# Side-chain edits in a minibinder against an iron-sulfur cluster assembly protein

A phenylalanine on a strand of the target, an iron-sulfur cluster assembly protein, offers the only aromatic ring in the site considered here. Around it lie a methionine, valines, several lysines and a short proline-containing loop. The binder is a helical protein of 67 residues. All structures are computed, and each outcome is a change in binding that has been predicted rather than measured.

Target sequence: MSSIQNISTSNHISKVDSKYAKQVIDHFTNPRNVGKFDDLSMVGTGMVGAPACGDVLKLQLKVNDKGIVEDSKFKTFGCGSAIASSSLASEMVRGKTLDECLKITNKDIAGQLALPPIKLHCSMLAEDAIKMAVSDIKNKLKSTA

Starting binder sequence: QLFSLEEMAITVKGGLESFGSEDEDFQEMLRFFFKEFGIEKYSREEVVRVFSRVDEDAARIYLLVMQ

A model of the two together, with the target as the first chain:
């Protein structure tokens, strides 16, 4: 199936719509960057969870020698909004420096996905995963210096 | 939100359908998940009983991961 953005007519983005927006459904049904890296030498890993809510995310950021995220991969299980938040976060980090990744907020993620209020914890989990992965790779690079 | 042992079993069942029981990353994530949940406060027999009511494969992977 070809990728088609449903931008102009989405009623799922309306404030009164309690159903998931089309972007959540797209990321849930066609998640980006699912996988793992085998060589972890330039990879930061963040594993975060909200076990009380049934969500777990493992996010990996691969940086090049200039400190820019050249690739990202994730695995997650949980609700559809957790999958969608993780998928979007994995896209948002690509091409950014580690410091730029730290500026990505749950509000950015939730806003782009139009998450209903009850699902905002999923975007917070994704933000936490980014922070943990950045911390991991920074420590890893510091240790090898 | 509170998350019961039965709800955890349902989540594990969903993960098995998506990853399969032999995916080592899934097993690592489950080990992390179970420990963060504090599953060790329950007896293994109680966990197996609750998980088996939901899905026997969920009980099996719990035993595999928490051994």
């Amino acid at each position: 199936m070809s990728s088609i953005q449903n931008i102009s007519t989405s009623n799922h983005i309306s404030k009164v719509d309690s159903k998931y927006a089309k972007q959540v459904i797209d990321h849930f049904t066609n998640p980006r960057n699912v996988g793992k890296f085998d060589d972890l030498s330039m990879v930061g890993t963040g594993m975060v969870g909200a076990p009380a809510c049934g969500d777990v995310l493992k996010l990996q950021l691969k940086v090049n020698d200039k400190g820019i995220v050249e690739d990202s991969k994730f695995k997650t299980f949980g609700c559809g909004s957790a999958i969608a938040s993780s998928s979007l976060a994995s896209e948002m980090v690509r091409g950014k420096t580690l410091d730029e990744c730290l500026k990505i907020t749950n509000k950015d993620i939730a806003g782009q996905l139009a998450l209903p209020p009850i699902k905002l914890h999923c975007s917070m989990l994704a933000e936490d995963a980014i922070k943990m992965a950045v911390s991991d790779i920074k420590n890893k690079l510091k240790s090898t210096a | 939100q509170l998350f019961s042992l039965e709800e955890m079993a349902i989540t594990v069942k969903g993960g098995l359908e998506s990853f399969g029981s032999e995916d080592e990353d899934f097993q690592e994530m489950l080990r992390f998940f179970f420990k963060e949940f504090g599953i060790e406060k329950y007896s293994r027999e109680e966990v197996v009983r609750v998980f088996s009511r939901v899905d026997e494969d969920a009980a099996r992977i719990y035993l595999l991961v928490m051994q």

In the starting model, the ring of target F77 is surrounded by T11 and F19 from the binder's first helix and F26, M29, L30 and F33 from its second. Binder D23, D25 and E28 form salt bridges with target lysines, while binder F3 and F37 reach the loop around target P51. Each mutant is made from, and compared with, the best design so far, called the reference. The starting design is the first reference.

1. E28->Y and M29->Y together make the modelled interaction weaker. In the reference, E28 of the second helix lies against target M47 and pairs with target K58, while its neighbour M29 fits among target V56, K58, K75, T76 and F77. The mutant has no reliable pose, so its contacts are unknown. Tyrosine removes the charge at one position and replaces a flexible chain with a rigid ring at the other, and either could be responsible.

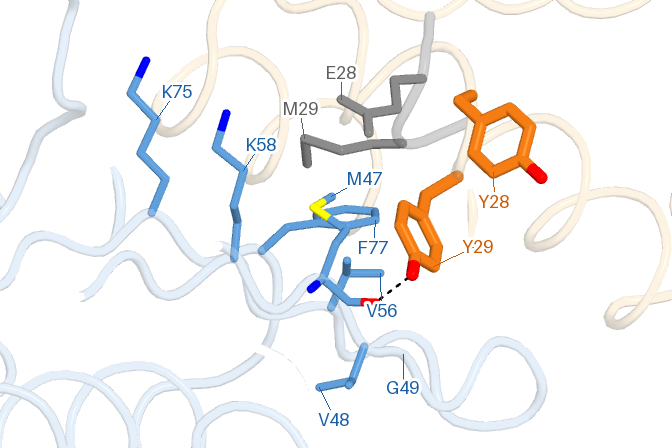
Binder edits E28->Y and M29->Y near target M47, V56, K58 and F77, with old side chains gray, new ones orange and target residues blue. Only one of the repeated predictions is pictured each time, with dashes for its possible hydrogen bonds; some don't hold up in repeat predictions, and the text doesn't count them.

2. The mutant carrying E28->W and F32->L scores far below the reference. Binder F32 normally covers target M47, V48 and V56, a hydrophobic patch on the strands. The new side chains cannot be placed with confidence, but leucine would offer that patch less surface, and tryptophan cannot keep the salt bridge to target K58. The two costs cannot be separated here.

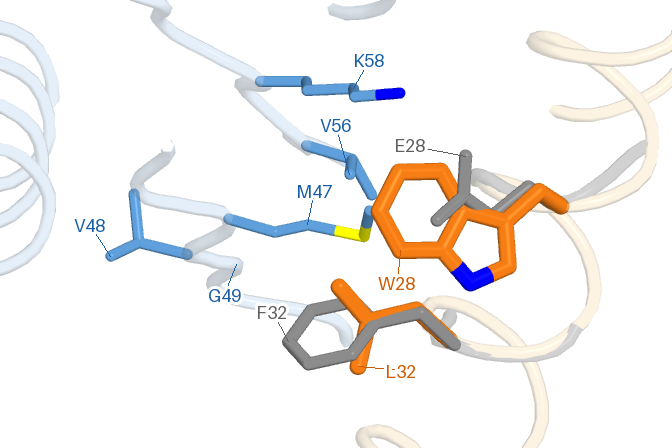
E28->W and F32->L, overlaid on the reference pose beside target M47, V48, V56 and K58.

3. F3->D with F37->G is predicted to be tolerated, scoring about level with the reference, which is kept. F3, in the binder's opening loop, rests on target P51 through G54, whereas D3 finds no lasting contact. At binder position 37, glycine only grazes the target P51 that phenylalanine lay against. Neither ring seems essential, although a gain at one position could hide a loss at the other.

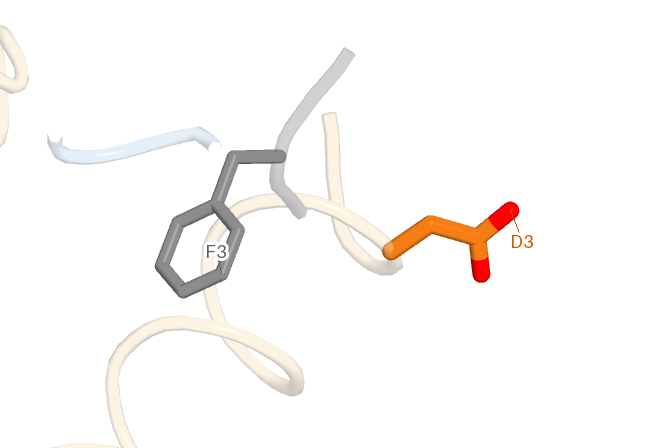
F3->D, with the old binder overlaid on the new pose and no target residue near enough to be drawn.

4. On its own, T11->I is predicted to be damaging. This threonine of the first helix touches target G54 and F77, and no dependable pose emerges for the isoleucine mutant. Both side chains are beta-branched, but isoleucine is larger and lacks the hydroxyl. The space may be too tight for it, even though the neighbouring ring is hydrophobic.

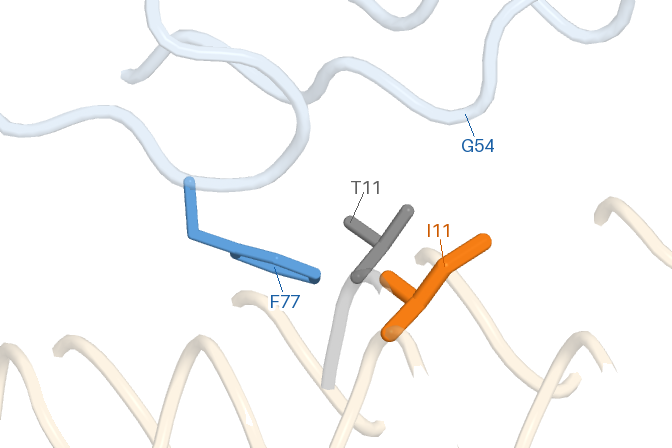
T11->I beside target G54 and F77.

5. With L2->F and F33->E, the modelled interaction gets weaker. Binder L2 only brushes target A52, but F33 lies against target P51, G54, V56 and F77. The mutant's placement is uncertain. Glutamate is the likelier cause, since burying a carboxylate on a nonpolar surface strips it of water without supplying a partner, but the loop edit may contribute.

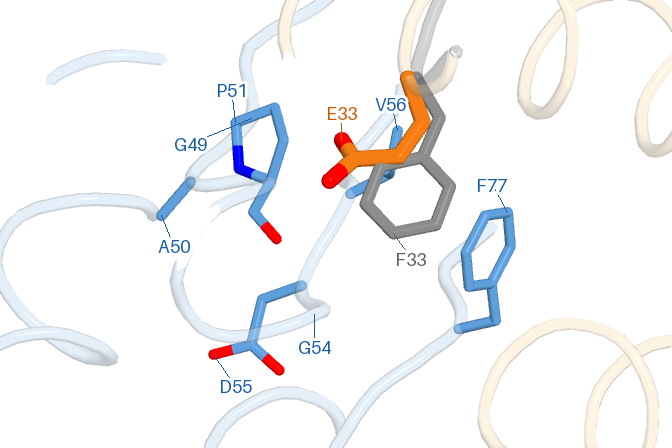
F33->E, overlaid on the reference pose among target P51, G54, V56 and F77.

6. Combining F32->L with F37->V gives a mutant that scores below the reference. The original rings cover target M47, V48 and V56 on the strands and target P51 in the loop; where their smaller replacements sit is unresolved. Because position 37 accepts glycine in mutant 3, suspicion falls mainly on the loss of F32, though valine's modest helix propensity could also matter.

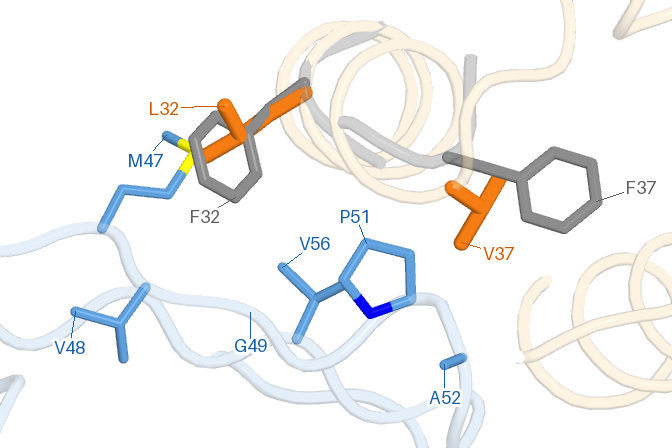
F32->L and F37->V, overlaid on the reference pose near target M47, V48, P51 and V56.

7. S18->R and F19->Y make the modelled interaction stronger, and both are carried forward in a new reference. In the first helix, F19 touches target K75, T76 and F77. Y19 gives up the contact with F77, keeps the others and adds a hydrogen bond to the backbone of T76. Binder S18 has no stable contact, and R18 only skims target T76 and I83. Elsewhere, binder F32 gains target G49 and binder F37 gains target G54, while binder F3 leaves target P51 and A52. The hydrogen bond is a plausible explanation, since tyrosine adds a polar tip while keeping the ring, but neither edit is tested alone.

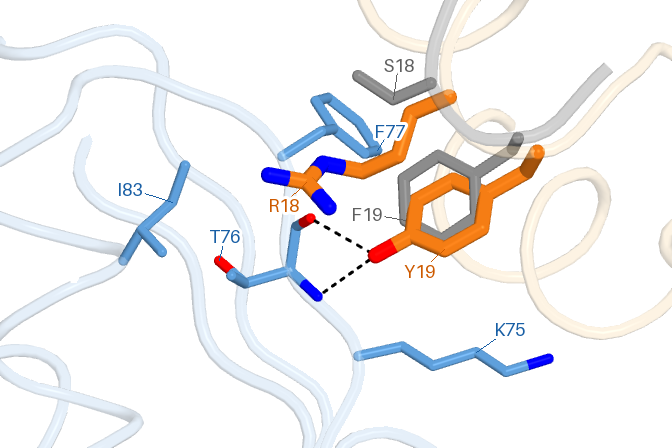
S18->R and F19->Y with target K75, T76, F77 and I83.

8. The pair M29->Y and F33->V is predicted to be very damaging. In the reference, M29 reaches target M47, V56, K58 and K75 through F77, and F33, a helical turn away, covers target G54, V56 and F77. No trustworthy pose is found for the mutant. Tyrosine may crowd the middle of the interface while valine leaves a gap beside it.

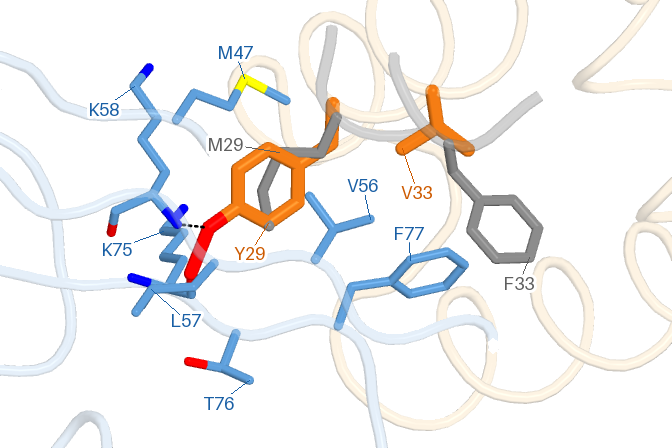
M29->Y and F33->V facing target M47, V56, K58 and F77.

9. After F32->M and F37->L, the design scores below the reference. M32 holds on to target M47 and V48 but loses G49 and V56, and L37 keeps target P51 but loses A50 and G54. Binder F33 also slips off target V56, although binder E36 gains target P51. Both edits preserve hydrophobic character, so the reduced coverage suggests that shape matters too: a broad ring can span a surface that a narrow chain cannot.

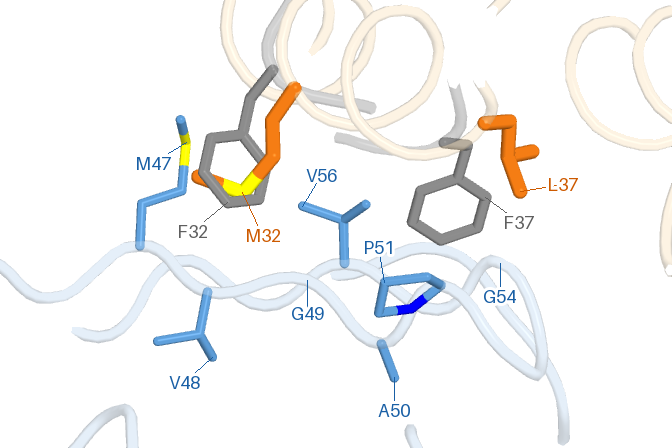
F32->M and F37->L against target M47, V48, G49, P51 and V56.

10. The single edit M29->W makes the modelled interaction much weaker. Methionine can bend to fit between target V56, F77 and the hydrocarbon stems of K58 and K75. Tryptophan's rigid double ring is probably too large for that space, although the mutant's pose is too uncertain to show a clash. With no accompanying edit, the loss belongs to position 29.

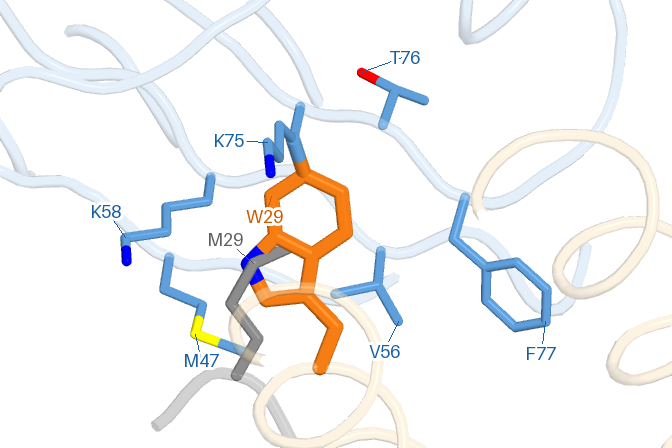
M29->W among target M47, V56, K58, K75, T76 and F77.

11. F26->Y with F37->Q is predicted to be advantageous, and this mutant becomes the reference. Y26 lies against target F77 as the phenylalanine does. Q37 exchanges the ring's contacts with target A50, P51 and G54 for a hydrogen bond to the backbone of P51, and binder E36 settles against the same proline. An amide may suit this loop because it can pair with exposed backbone. The visible changes cluster around position 37, but a contribution from Y26 cannot be excluded.

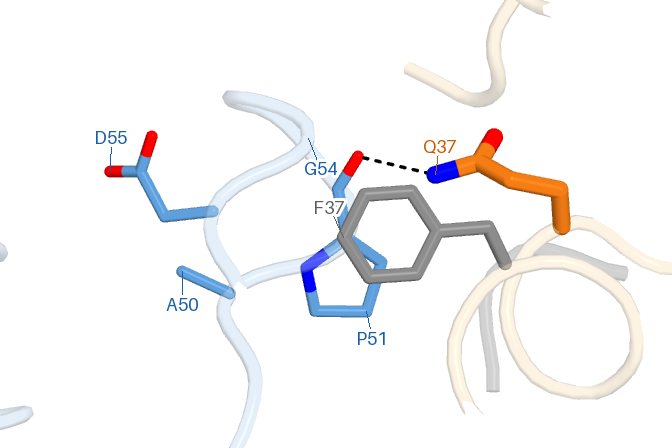
F37->Q beside target A50, P51, G54 and D55.

12. A mutant with M29->W and E36->Q scores far below the reference. It cannot be positioned reliably, so the fate of the contacts that M29 makes on the strands, and that E36 makes with target G49 and P51, is unknown. Tryptophan alone causes a large predicted loss in mutant 10, so this result says little about glutamine at position 36.

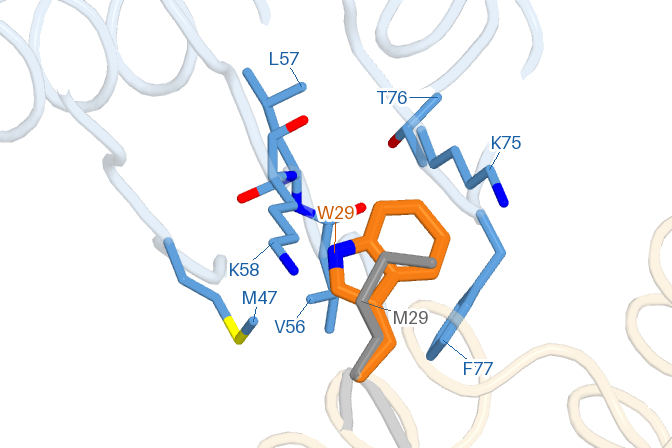
M29->W, overlaid on the reference pose near target V56, K58, K75 and F77.

13. When Y19->D is joined by E36->W, the modelled interaction gets much weaker, and no convincing pose remains. Aspartate has no ring to lay against target K75 and T76 and is probably too short to reproduce the tyrosine's hydrogen bond. Tryptophan adds considerable bulk where E36 meets target G49 and P51. Either end of the interface could account for the loss.

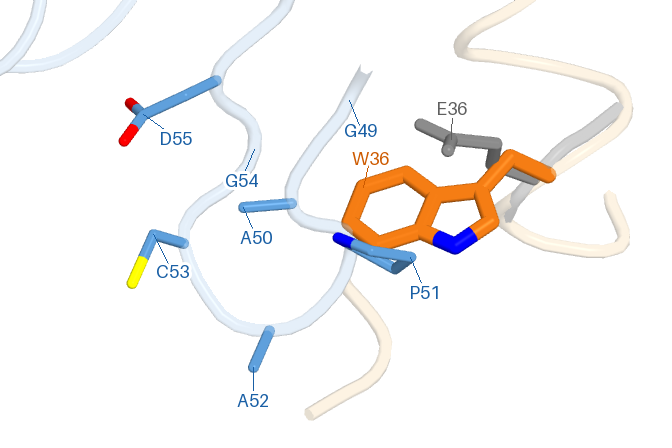
E36->W, overlaid on the reference pose along target G49 through D55.

14. E28->D and L30->F are together predicted to be severely damaging. The reference has E28 against target M47 and K58, and L30 against target F77; the mutant's arrangement is undetermined. Aspartate keeps the charge but is one methylene shorter and may reach the lysine poorly, while phenylalanine may overfill the space around target F77. Edits that look conservative can still disturb a close fit.

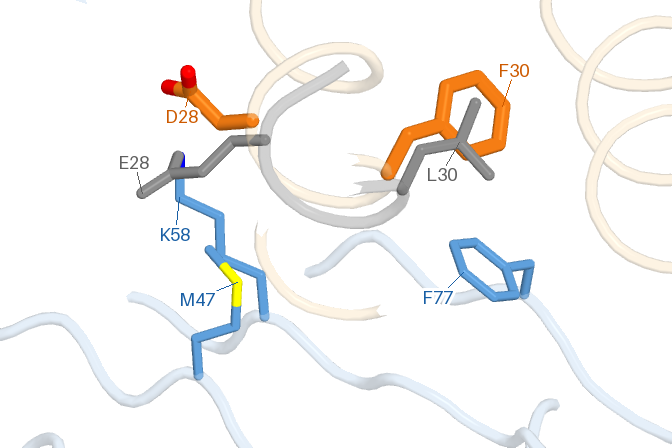
E28->D and L30->F with target M47, K58 and F77.

15. Introducing Y19->Q and E36->Y puts the score far below that of the reference. Again the model gives no firm placement. Glutamine can form hydrogen bonds but lacks the flat surface that Y19 presents to target K75 and T76, and a ring at position 36 may fit poorly against target G49 and P51. As in mutant 13, the two effects are entangled.

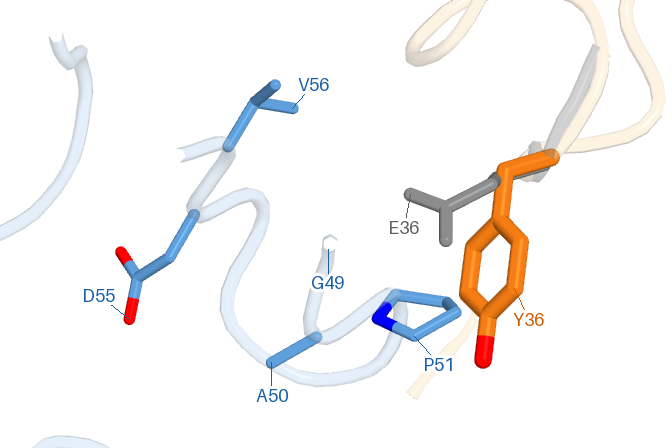
E36->Y, overlaid on the reference pose near target G49, A50, P51 and D55.

16. E36->G alone leaves the modelled interaction much weaker. Glutamate lies along target G49 and P51, whereas glycine scarcely reaches P51. The effect spreads along the second helix, with binder M29 losing target K58 and binder F33 losing target V56. E36 makes no salt bridge to the target, so its value may lie in packing and in supporting the helix, which glycine tends to loosen.

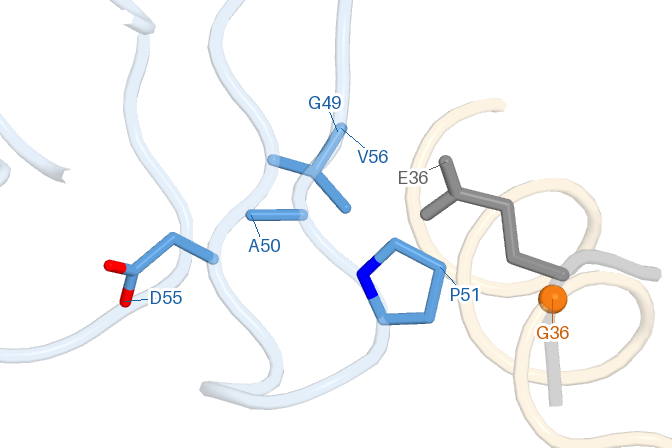
E36->G beside target G49, A50, P51, D55 and V56.

17. The edit F3->L is predicted to be highly advantageous and is carried forward. F3 presses against target C53 and G54, while L3 makes only glancing contact along target P51 through G54. These contacts do not explain so large a gain. One possibility is that the smaller side chain lets the binder's opening loop sit more comfortably beside the target's loop.

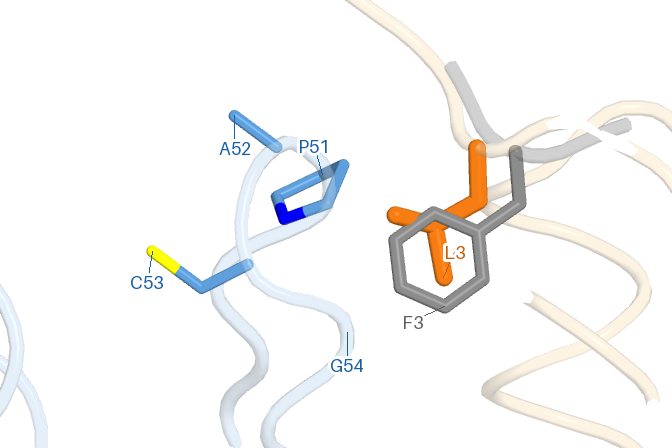
F3->L next to target P51, A52, C53 and G54.

18. With L2->P and M29->H, the mutant scores far below the reference. Binder L2 is only just in touch with target P51, whereas M29 is lodged among the strand residues from target M47 across to F77. Neither replacement can be located with confidence. A polar, rigid histidine probably suits that space poorly, in keeping with the other rings tried there, although proline may also constrain the opening loop.

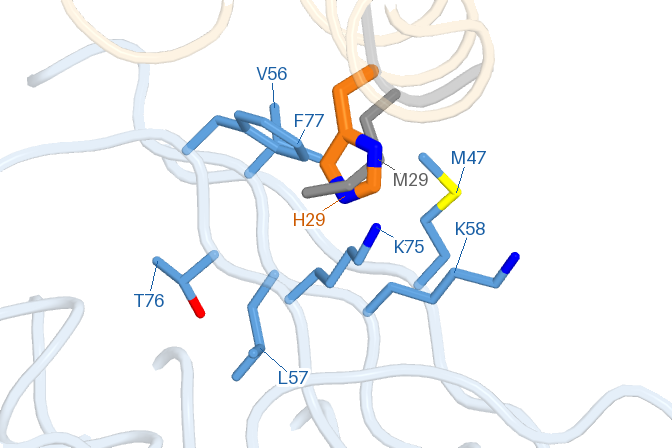
M29->H among target M47, V56, K58, K75 and F77.

The best design overall is mutant 17, which carries F3->L, S18->R, F19->Y, F26->Y and F37->Q. It scores far above the starting design, and its interface is predicted with confidence.

Final binder sequence: QLLSLEEMAITVKGGLERYGSEDEDYQEMLRFFFKEQGIEKYSREEVVRVFSRVDEDAARIYLLVMQ

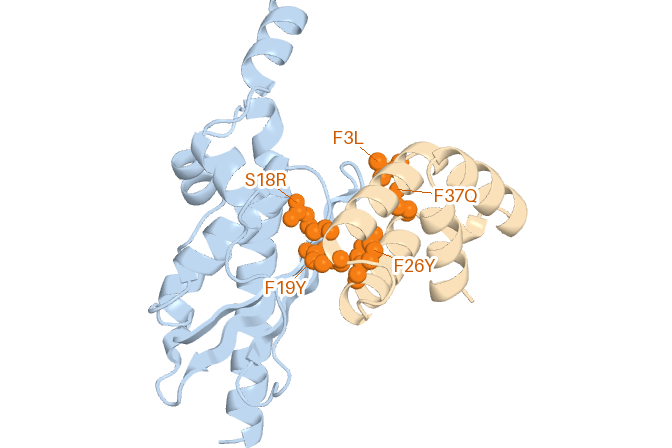
The whole final complex, with the target pale blue, the binder pale orange and the side chains that differ from the start shown as orange spheres.

Against this target, the predictions favor a closely fitted hydrophobic face on the binder's second helix. Flexible methionine at position 29 sits at its centre, and phenylalanines at 32 and 33 cover the surface formed by target M47, V56 and F77. A small threonine at 11, an aromatic residue at 26 and leucine at 30 complete the enclosure of target F77. Beside this core, acidic residues at binder positions 23, 25 and 28 pair with target K58 and K75, though the first two are never varied.

At the margins, the predictions favor side chains that can hydrogen-bond to the target's backbone, tyrosine at 19 and glutamine at 37, each introduced alongside another edit. Single edits support glutamate over glycine at 36 and leucine over phenylalanine at 3. The clearest changes to avoid are a bulky ring at 29, isoleucine at 11 and glycine at 36. On the less direct evidence of paired edits, the predictions also disfavor removing the rings at 19, 32 or 33, replacing the glutamate at 28, and adding bulk at 30 or 36.